The target is a PqqD family protein from Streptomyces, possibly a single domain of it.

Target sequence: MSGTQQNVHTSVPTRRLDARVRNVRGQMMVAGPTQAFELSETAAFIWKQIDGSNTVAQIGRLLASEYEVDEQTAVEDTAEVIAELAASSVITLA

Starting nanobody, numbered sequentially along its chain: DVQLVESGGGLVQAGGSLRVSCAASGRILSKYSMGWFRQAPGKEREFVAAISRTAGLMYYADSVKGRFTISRDSAKNTVYLQMNSLKPEDTAVYYCAAGRRYPLGKVFNEEYYDYWGQGTQVTVSS

Backbone model:
């Protein structure tokens, strides 16, 4: 049940070993198995917190602190970005 | 439902820049992934760029990487495509599209998108 992301906030994202990261002109680019994409400033911040130890909720709280935004909003936004990263096959969730 | 209207197309010399815009009516675009496609005369429509629902992820066709930038302005309910270093082969009708689910590697597929604009012509002269 937890693997179905019903408890997404307690999930622990991990970067896939085959995801490649580059910075090009100040923009973080991430390459997955089929395509590459650029991350926004806040998405790049979230990516940097994905270490196999932080839960989604913990990353969201870090985002809220960094950008001085409402914690619930930041956790929800973080969860959405992480879902997009997982859908792009550059992270896994546990 | 979402209605999409592109604008900003025109004639530009090679090496020049142009920004096309996609304005939505009705609903907030932040609930959709947005894509730009283009179709040159006699060719199939092709993917250009996409931006995820959160604006956290941006995707580009290889032919435009480093030259084009997709962005969105939530206050104006508008998505932009900034096109720099334009080449004659960029000449096409550019279409804006909106898809609802998520950008699961499907954003490059036309079938992902539920709503389409009418297109704006971009012509790059040599």
């Amino acid at each position: 049940m937890s693997g179905t992301q019903q408890n997404v906030h307690t999930s622990v994202p991990t970067r896939r070993l085959d995801a490649r990261v580059r910075n090009v002109r100040g923009q973080m680019m991430v390459a997955g198995p089929t395509q590459a994409f650029e991350l926004s400033e806040t998405a790049a911040f979230i990516w940097k917190q994905i270490d196999g130890s932080n839960t989604v909720a913990q990353i969201g709280r870090l985002l809220a602190s960094e950008y001085e935004v409402d914690e619930q909003t930041a956790v929800e936004d973080t969860a959405e970005v992480i879902a997009e990263l997982a859908a792009s096959s550059v992270i896994t969730l546990a | 439902d979402v209605q999409l209207v592109e604008s900003g197309g025109g004639l530009v010399q090679a090496g020049g820049s142009l920004r096309v815009s996609c304005a939505a009516s009705g609903r907030i675009l932040s609930k959709y992934s947005m894509g730009w496609f283009r179709q040159a005369p006699g060719k199939e429509r092709e993917f250009v760029a996409a931006i995820s629902r959160t604006a956290g992820l941006m995707y580009y066709a290889d032919s435009v990487k480093g030259r084009f930038t997709i962005s969105r302005d939530s206050a104006k309910n508008t998505v932009y495509l900034q096109m720099n270093s334009l080449k004659p082969e960029d000449t096409a009708v550019y279409y804006c599209a909106a898809g609802r689910r998520y950008p699961l590697g499907k954003v490059f597929n036309e079938e992902y998108y539920d709503y389409w604009g009418q297109g704006t012509q971009v012509t790059v002269s040599s």

All structures and binding effects here are computed rather than measured, and they may be mistaken.

## Variant 1: R53E

What does R53E, a charge reversal in the binder's CDR2 loop, do?

Prediction: Affinity falls. Arg53 forms a salt bridge with Glu80 on a target helix, and a backbone hydrogen bond to nearby Glu84. The variant has no reliable pose, but a glutamate facing these two acids would probably turn attraction into repulsion.

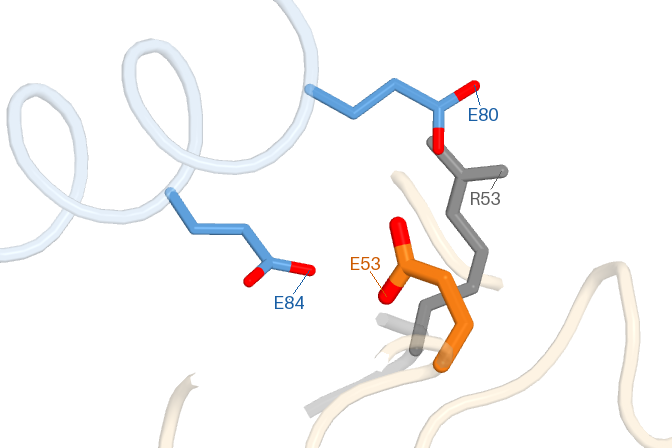
R53E laid onto the earlier design's pose near Glu80 and Glu84, with the old side chain gray, the new one orange and target residues blue. Each close-up shows one of several predicted models, with close polar atoms joined by dashes; the text follows the consensus of the predictions, so the two can differ.

## Variant 2: S52D

How does the binder respond to S52D, one position earlier in CDR2?

Prediction: The substitution lowers affinity. Ser52 hydrogen-bonds to the target's Glu84, whereas the aspartate variant cannot be placed with confidence. Aspartate lacks serine's donor hydroxyl and would likely set one negative charge against another.

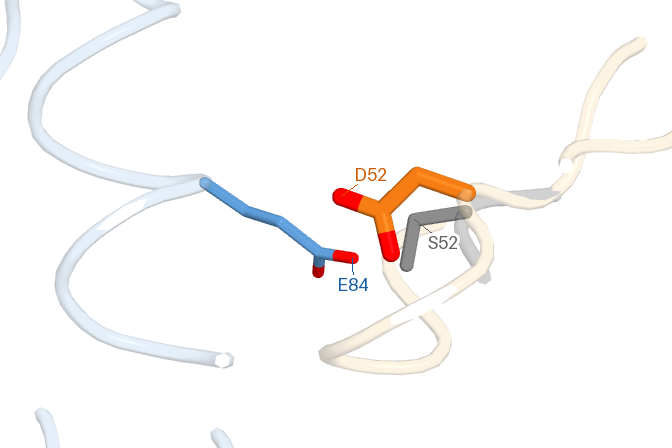
S52D laid onto the earlier design's pose, beside the target's Glu84.

## Variant 3: R53L

What happens when R53L puts an uncharged side chain in CDR2?

Prediction: Affinity drops, and the binding pose becomes uncertain. Leucine cannot reproduce Arg53's salt bridge to the target's Glu80. Since both neutral and acidic replacements lose ground, the positive charge itself seems useful.

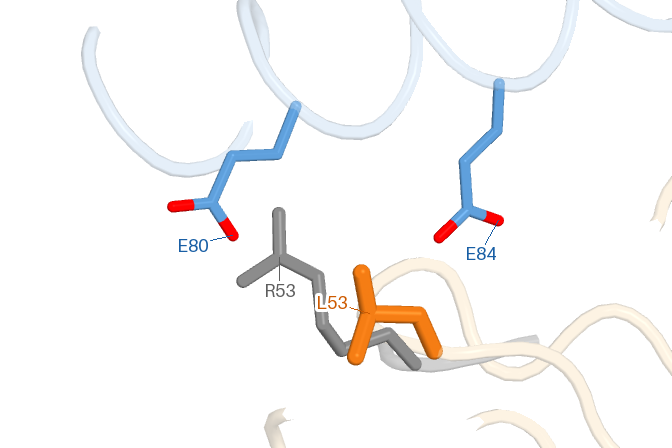
R53L with the target's Glu80 and Glu84.

## Variant 4: S52R

What is the effect of S52R, which adds a positive charge to CDR2?

Prediction: Affinity goes down. Arginine could in principle pair with the target's Glu84, Ser52's hydrogen-bond partner, yet no dependable pose emerges. With either charge unfavorable here, the site probably suits a small, neutral donor.

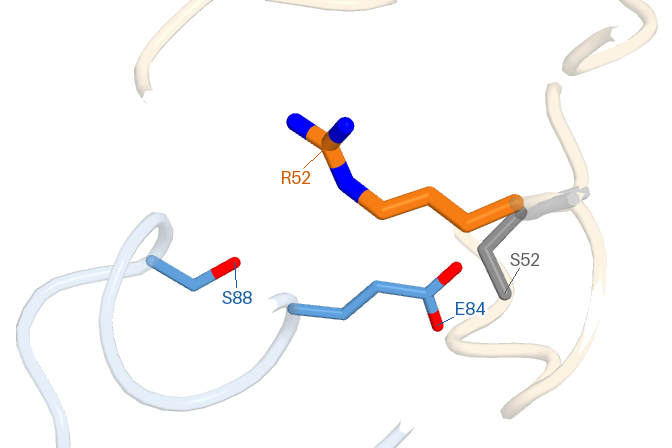
S52R laid onto the earlier design's pose, near the target's Glu84 and Ser88.

## Variant 5: M58K

How does M58K, further along CDR2, affect the binder?

Prediction: It reduces affinity. Met58 lies against Glu38 on a target strand, and their backbones share a hydrogen bond. Lysine might seem a natural partner for glutamate, but its contacts cannot be modelled reliably. Methionine's nonpolar packing may matter more than an opposite charge.

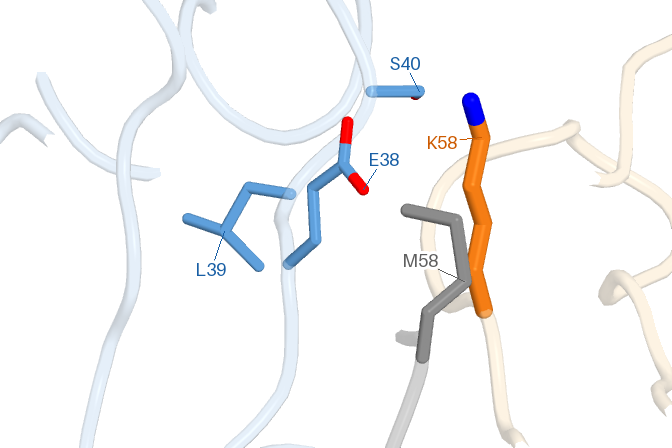
M58K with the target's Glu38, Leu39 and Ser40.

## Variant 6: K106N

What follows from K106N, in the binder's CDR3 loop?

Prediction: Affinity rises, and this variant becomes the working design. Neither Lys106 nor Asn106 keeps a steady contact with the target, so the contacts do not explain the gain. An indirect effect on the loop's shape or charge is possible.

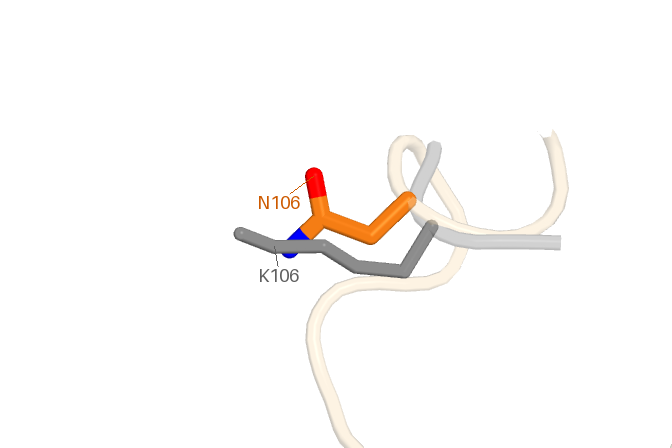
K106N, with no target residue close enough to be drawn.

## Variant 7: L57I

What does L57I, an exchange of isomers in CDR2, do to the working design?

Prediction: Affinity falls sharply. Leu57 nestles between Phe37 and Leu39 on the target's strand and Glu84 and Leu85 on its helix. With isoleucine, the pose is in doubt. Its side chain is equally hydrophobic but branches closer to the backbone, which suggests that exact shape matters.

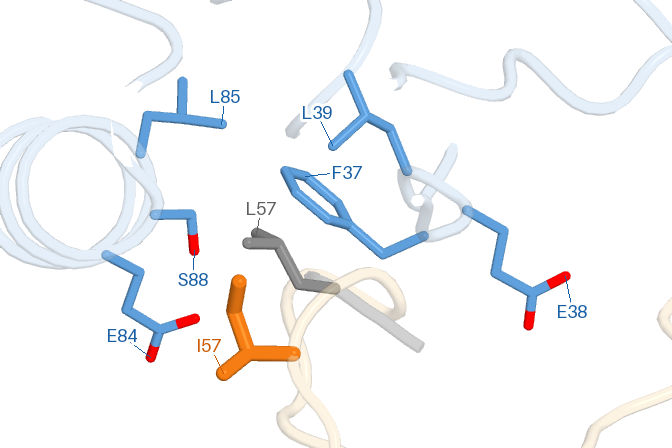
L57I among the target's Phe37, Leu39, Glu84 and Leu85.

## Variant 8: T54I

How does the working design fare with T54I, in CDR2?

Prediction: There is a large fall in affinity. Thr54 rests against the target's Glu80, Val81 and Glu84, hydrogen-bonding to Glu84 through both backbone and side chain. Isoleucine adds bulk and removes the hydroxyl, either of which could explain why no convincing pose remains.

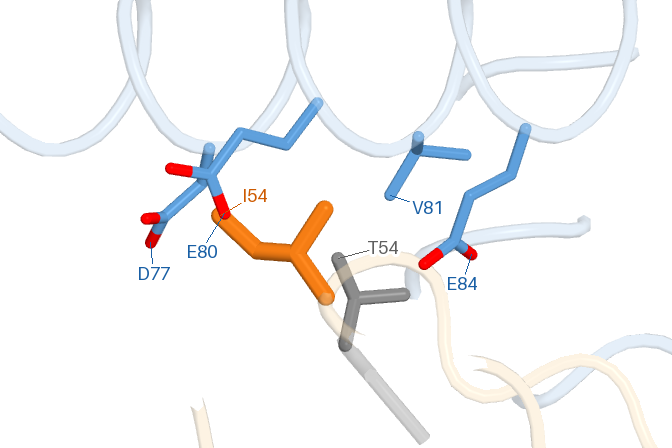
T54I laid onto the earlier design's pose, near the target's Glu80, Val81 and Glu84.

## Variant 9: L104D

What happens when L104D places an acid in CDR3?

Prediction: Affinity rises markedly, and Asp104 joins Asn106 in the working design. Leu104 leans on Ala87 of the target's helix, while aspartate only grazes Ala87 and the loop residue Gln35. No new hydrogen bond or salt bridge at this position accounts for the gain. It may be a largely exposed site where aspartate suits the solvent or the loop's shape.

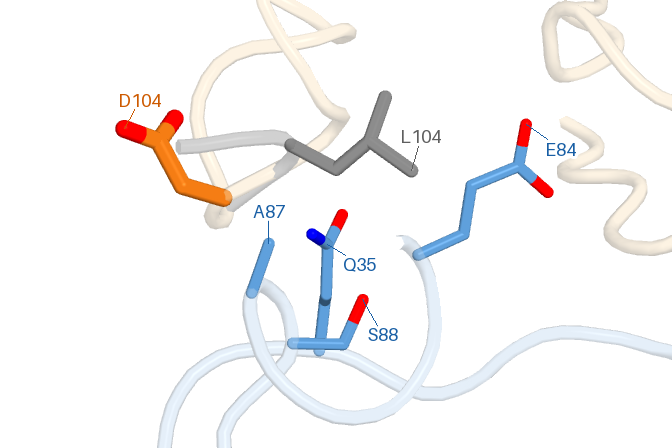
L104D with the target's Gln35, Glu84, Ala87 and Ser88.

## Variant 10: D104K

What does D104K, reversing the charge at that same position, do?

Prediction: Affinity declines, so Asp104 stays. Aspartate's faint contacts with the target's Gln35 and Ala87 give way to no lasting contact for lysine. The binder's Tyr102 also loses its packing against the target's Ala83. Polarity alone is apparently not enough, and position 104 may influence how the neighboring part of CDR3 sits.

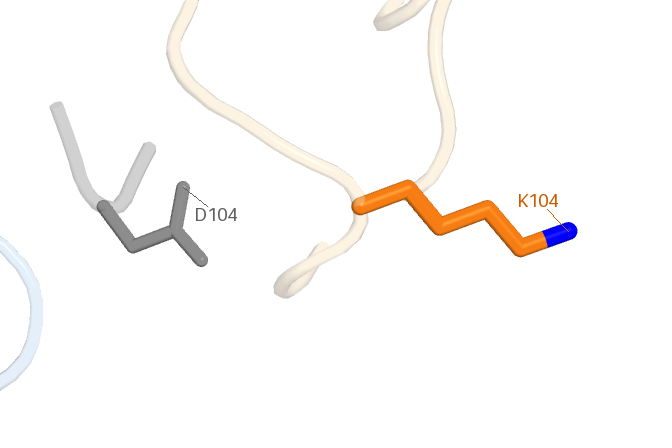
D104K with the old binder laid onto the new pose, and no target residue close enough to be drawn.

## Variant 11: S52R

How does S52R behave now that the binder carries Asp104 and Asn106?

Prediction: Affinity drops steeply. Ser52 still hydrogen-bonds to the target's Glu84 in the working design, and the arginine variant again lacks a trustworthy pose. The CDR3 substitutions do not appear to make room for a long side chain here.

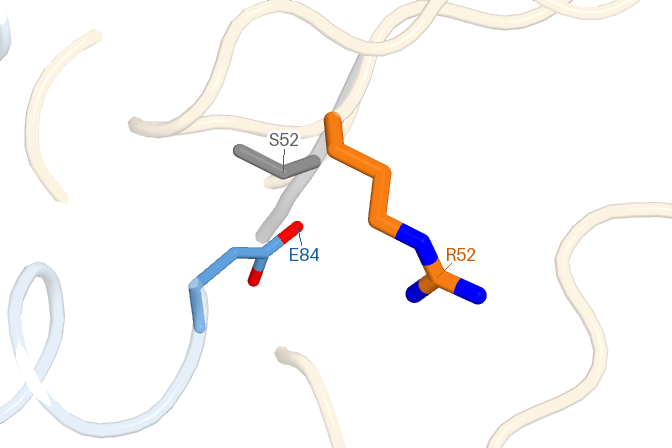
S52R beside the target's Glu84.

## Variant 12: L57F

What is the effect of L57F, which brings an aromatic ring into CDR2?

Prediction: A large loss of affinity follows, with no well-defined pose. Phenylalanine is bigger and more rigid than Leu57, and may not fit among the target's Phe37, Leu39, Glu84 and Leu85. Together with the isoleucine result, this suggests a site that selects for leucine's shape as well as its hydrophobicity.

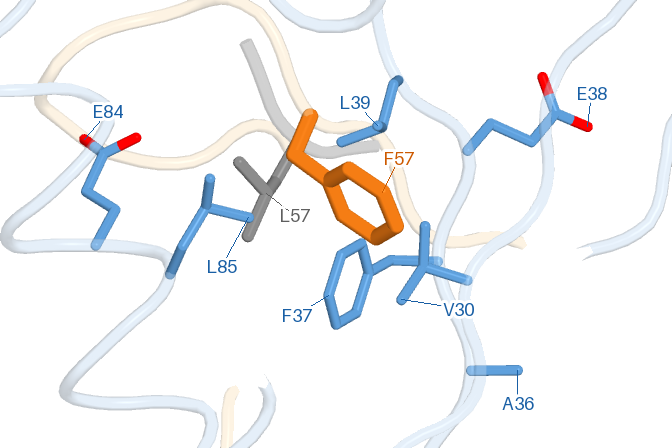
L57F laid onto the earlier design's pose, among the target's Phe37, Leu39, Glu84 and Leu85.

## Variant 13: M58N

How does M58N, a shorter and polar side chain in CDR2, affect binding?

Prediction: Affinity is much lower. In the working design, Met58 packs against the target's Glu38 and Ser40 and keeps its backbone hydrogen bond to Glu38. The asparagine variant's placement is unresolved. Like lysine, asparagine ends in a polar group, so both may lose nonpolar packing that supports the backbone pairing.

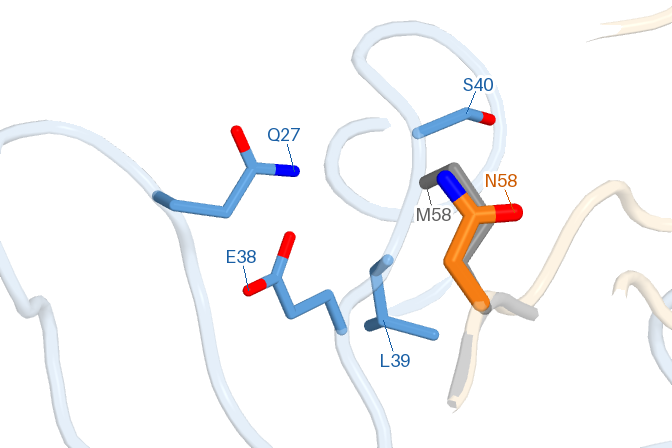
M58N laid onto the earlier design's pose, near the target's Glu38, Leu39 and Ser40.

## Variant 14: G56R

What happens when G56R gives this CDR2 position a side chain?

Prediction: Affinity falls substantially. Gly56 makes a backbone-to-backbone hydrogen bond with Ser40, in the loop just past the target's strand. No credible pose is found with arginine. Glycine permits close approach and unusual backbone angles, and arginine could interfere with either.

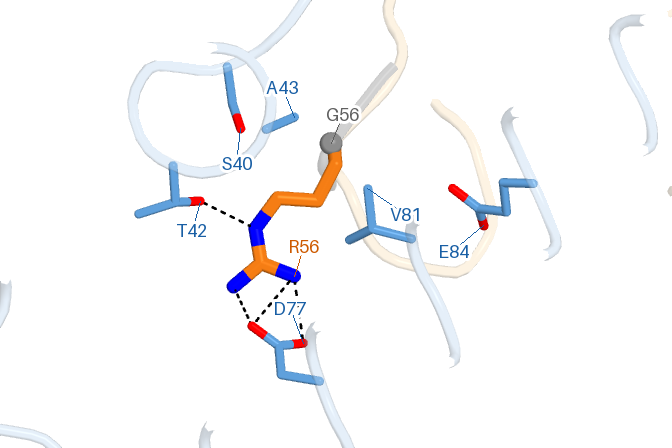
G56R with the target's Ser40, Ala43, Asp77, Val81 and Glu84.

## Variant 15: T54E

What does T54E, an acidic substitution in CDR2, do?

Prediction: It brings a steep fall in affinity and leaves the pose unclear. Glutamate cannot donate Thr54's side-chain hydrogen bond to the target's Glu84, and its charge would lie near both Glu80 and Glu84. As with isoleucine, a larger side chain without a hydroxyl seems a poor match.

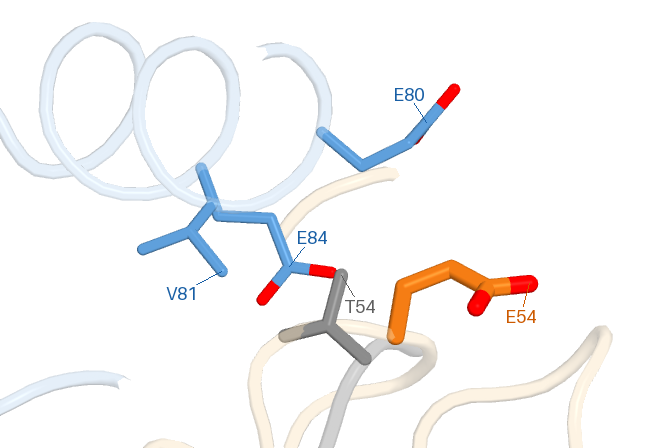
T54E with the target's Glu80, Val81 and Glu84.

## Variant 16: Y59L

How does the working design respond to Y59L, at the end of CDR2?

Prediction: Affinity decreases. Leucine touches the same target residues as Tyr59, Gln35 and Phe37, but the binder's Met58 loses its contact with Ser40. The broad tyrosine ring may cover this surface better and help hold its neighbor in place.

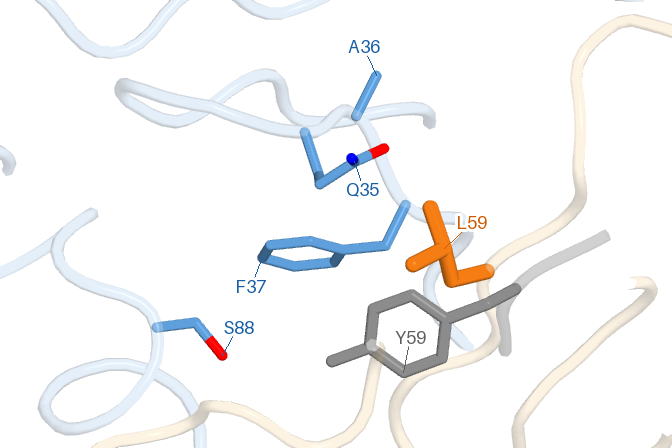
Y59L with the target's Gln35, Ala36, Phe37 and Ser88.

## Variant 17: T54S

What follows from T54S, which removes one methyl group in CDR2?

Prediction: Affinity rises, and Ser54 enters the working design. Serine keeps both of threonine's hydrogen bonds to the target's Glu84 and still packs against Glu80 and Val81, though no longer against Glu84. The binder's Tyr102 gains packing against Glu80. Alongside the isoleucine and glutamate results, this suggests that the site favors a hydroxyl with little bulk around it.

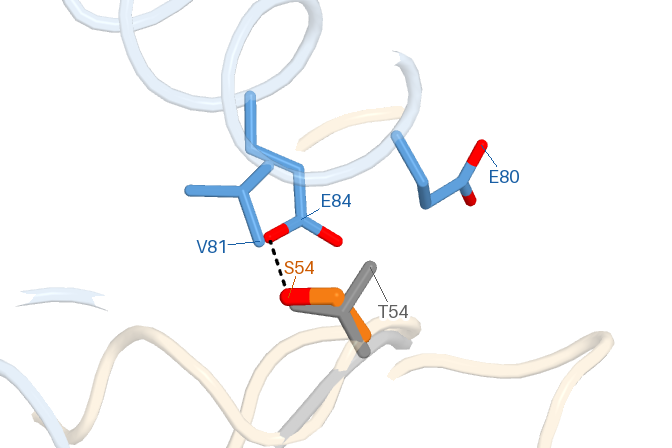
T54S with the target's Glu80, Val81 and Glu84.

## The resulting design

The best design overall carries T54S, L104D and K106N. Its predicted affinity is far above that of the starting nanobody, and its interface is modelled with confidence.

Final sequence: DVQLVESGGGLVQAGGSLRVSCAASGRILSKYSMGWFRQAPGKEREFVAAISRSAGLMYYADSVKGRFTISRDSAKNTVYLQMNSLKPEDTAVYYCAAGRRYPDGNVFNEEYYDYWGQGTQVTVSS

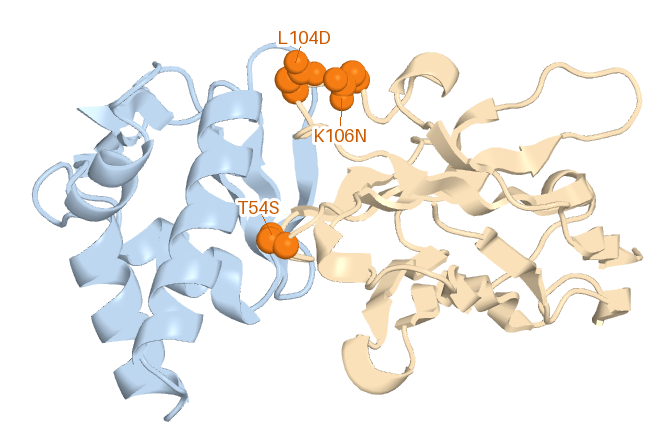
The whole final complex, with the target pale blue, the binder pale orange and the side chains that differ from the start as orange spheres.

## What the predictions favor

The binder's CDR2 carries most of the interface. Against the target's acidic helix, the predictions favor small hydroxyl side chains, Ser52 and Ser54, that hydrogen-bond to Glu84, and a positive Arg53 that pairs with Glu80. Acids fare poorly at all three positions, as do arginine at 52, leucine at 53 and isoleucine at 54.

Along the target's strand, the preference is for backbone pairing and closely fitted packing. Gly56 bonds to the target's Ser40, Leu57 sits between strand and helix, Met58 pairs with Glu38, and the ring of Tyr59 rests on Phe37. The substitutions tried argue against arginine at 56, other hydrophobic shapes at 57, polar side chains at 58 and leucine at 59.

In the final model, the binder's Tyr102 hydrogen-bonds to the target's Glu80 and lies along Ala83, Glu84 and Ala87, while the binder's Tyr60 and Phe108 touch Glu38 and Gln35, respectively. None of these three binder residues is varied, so their requirements remain untested. At the CDR3 positions that make little contact, the predictions favor Asp104 over leucine or lysine and Asn106 over lysine, for reasons the contacts leave open.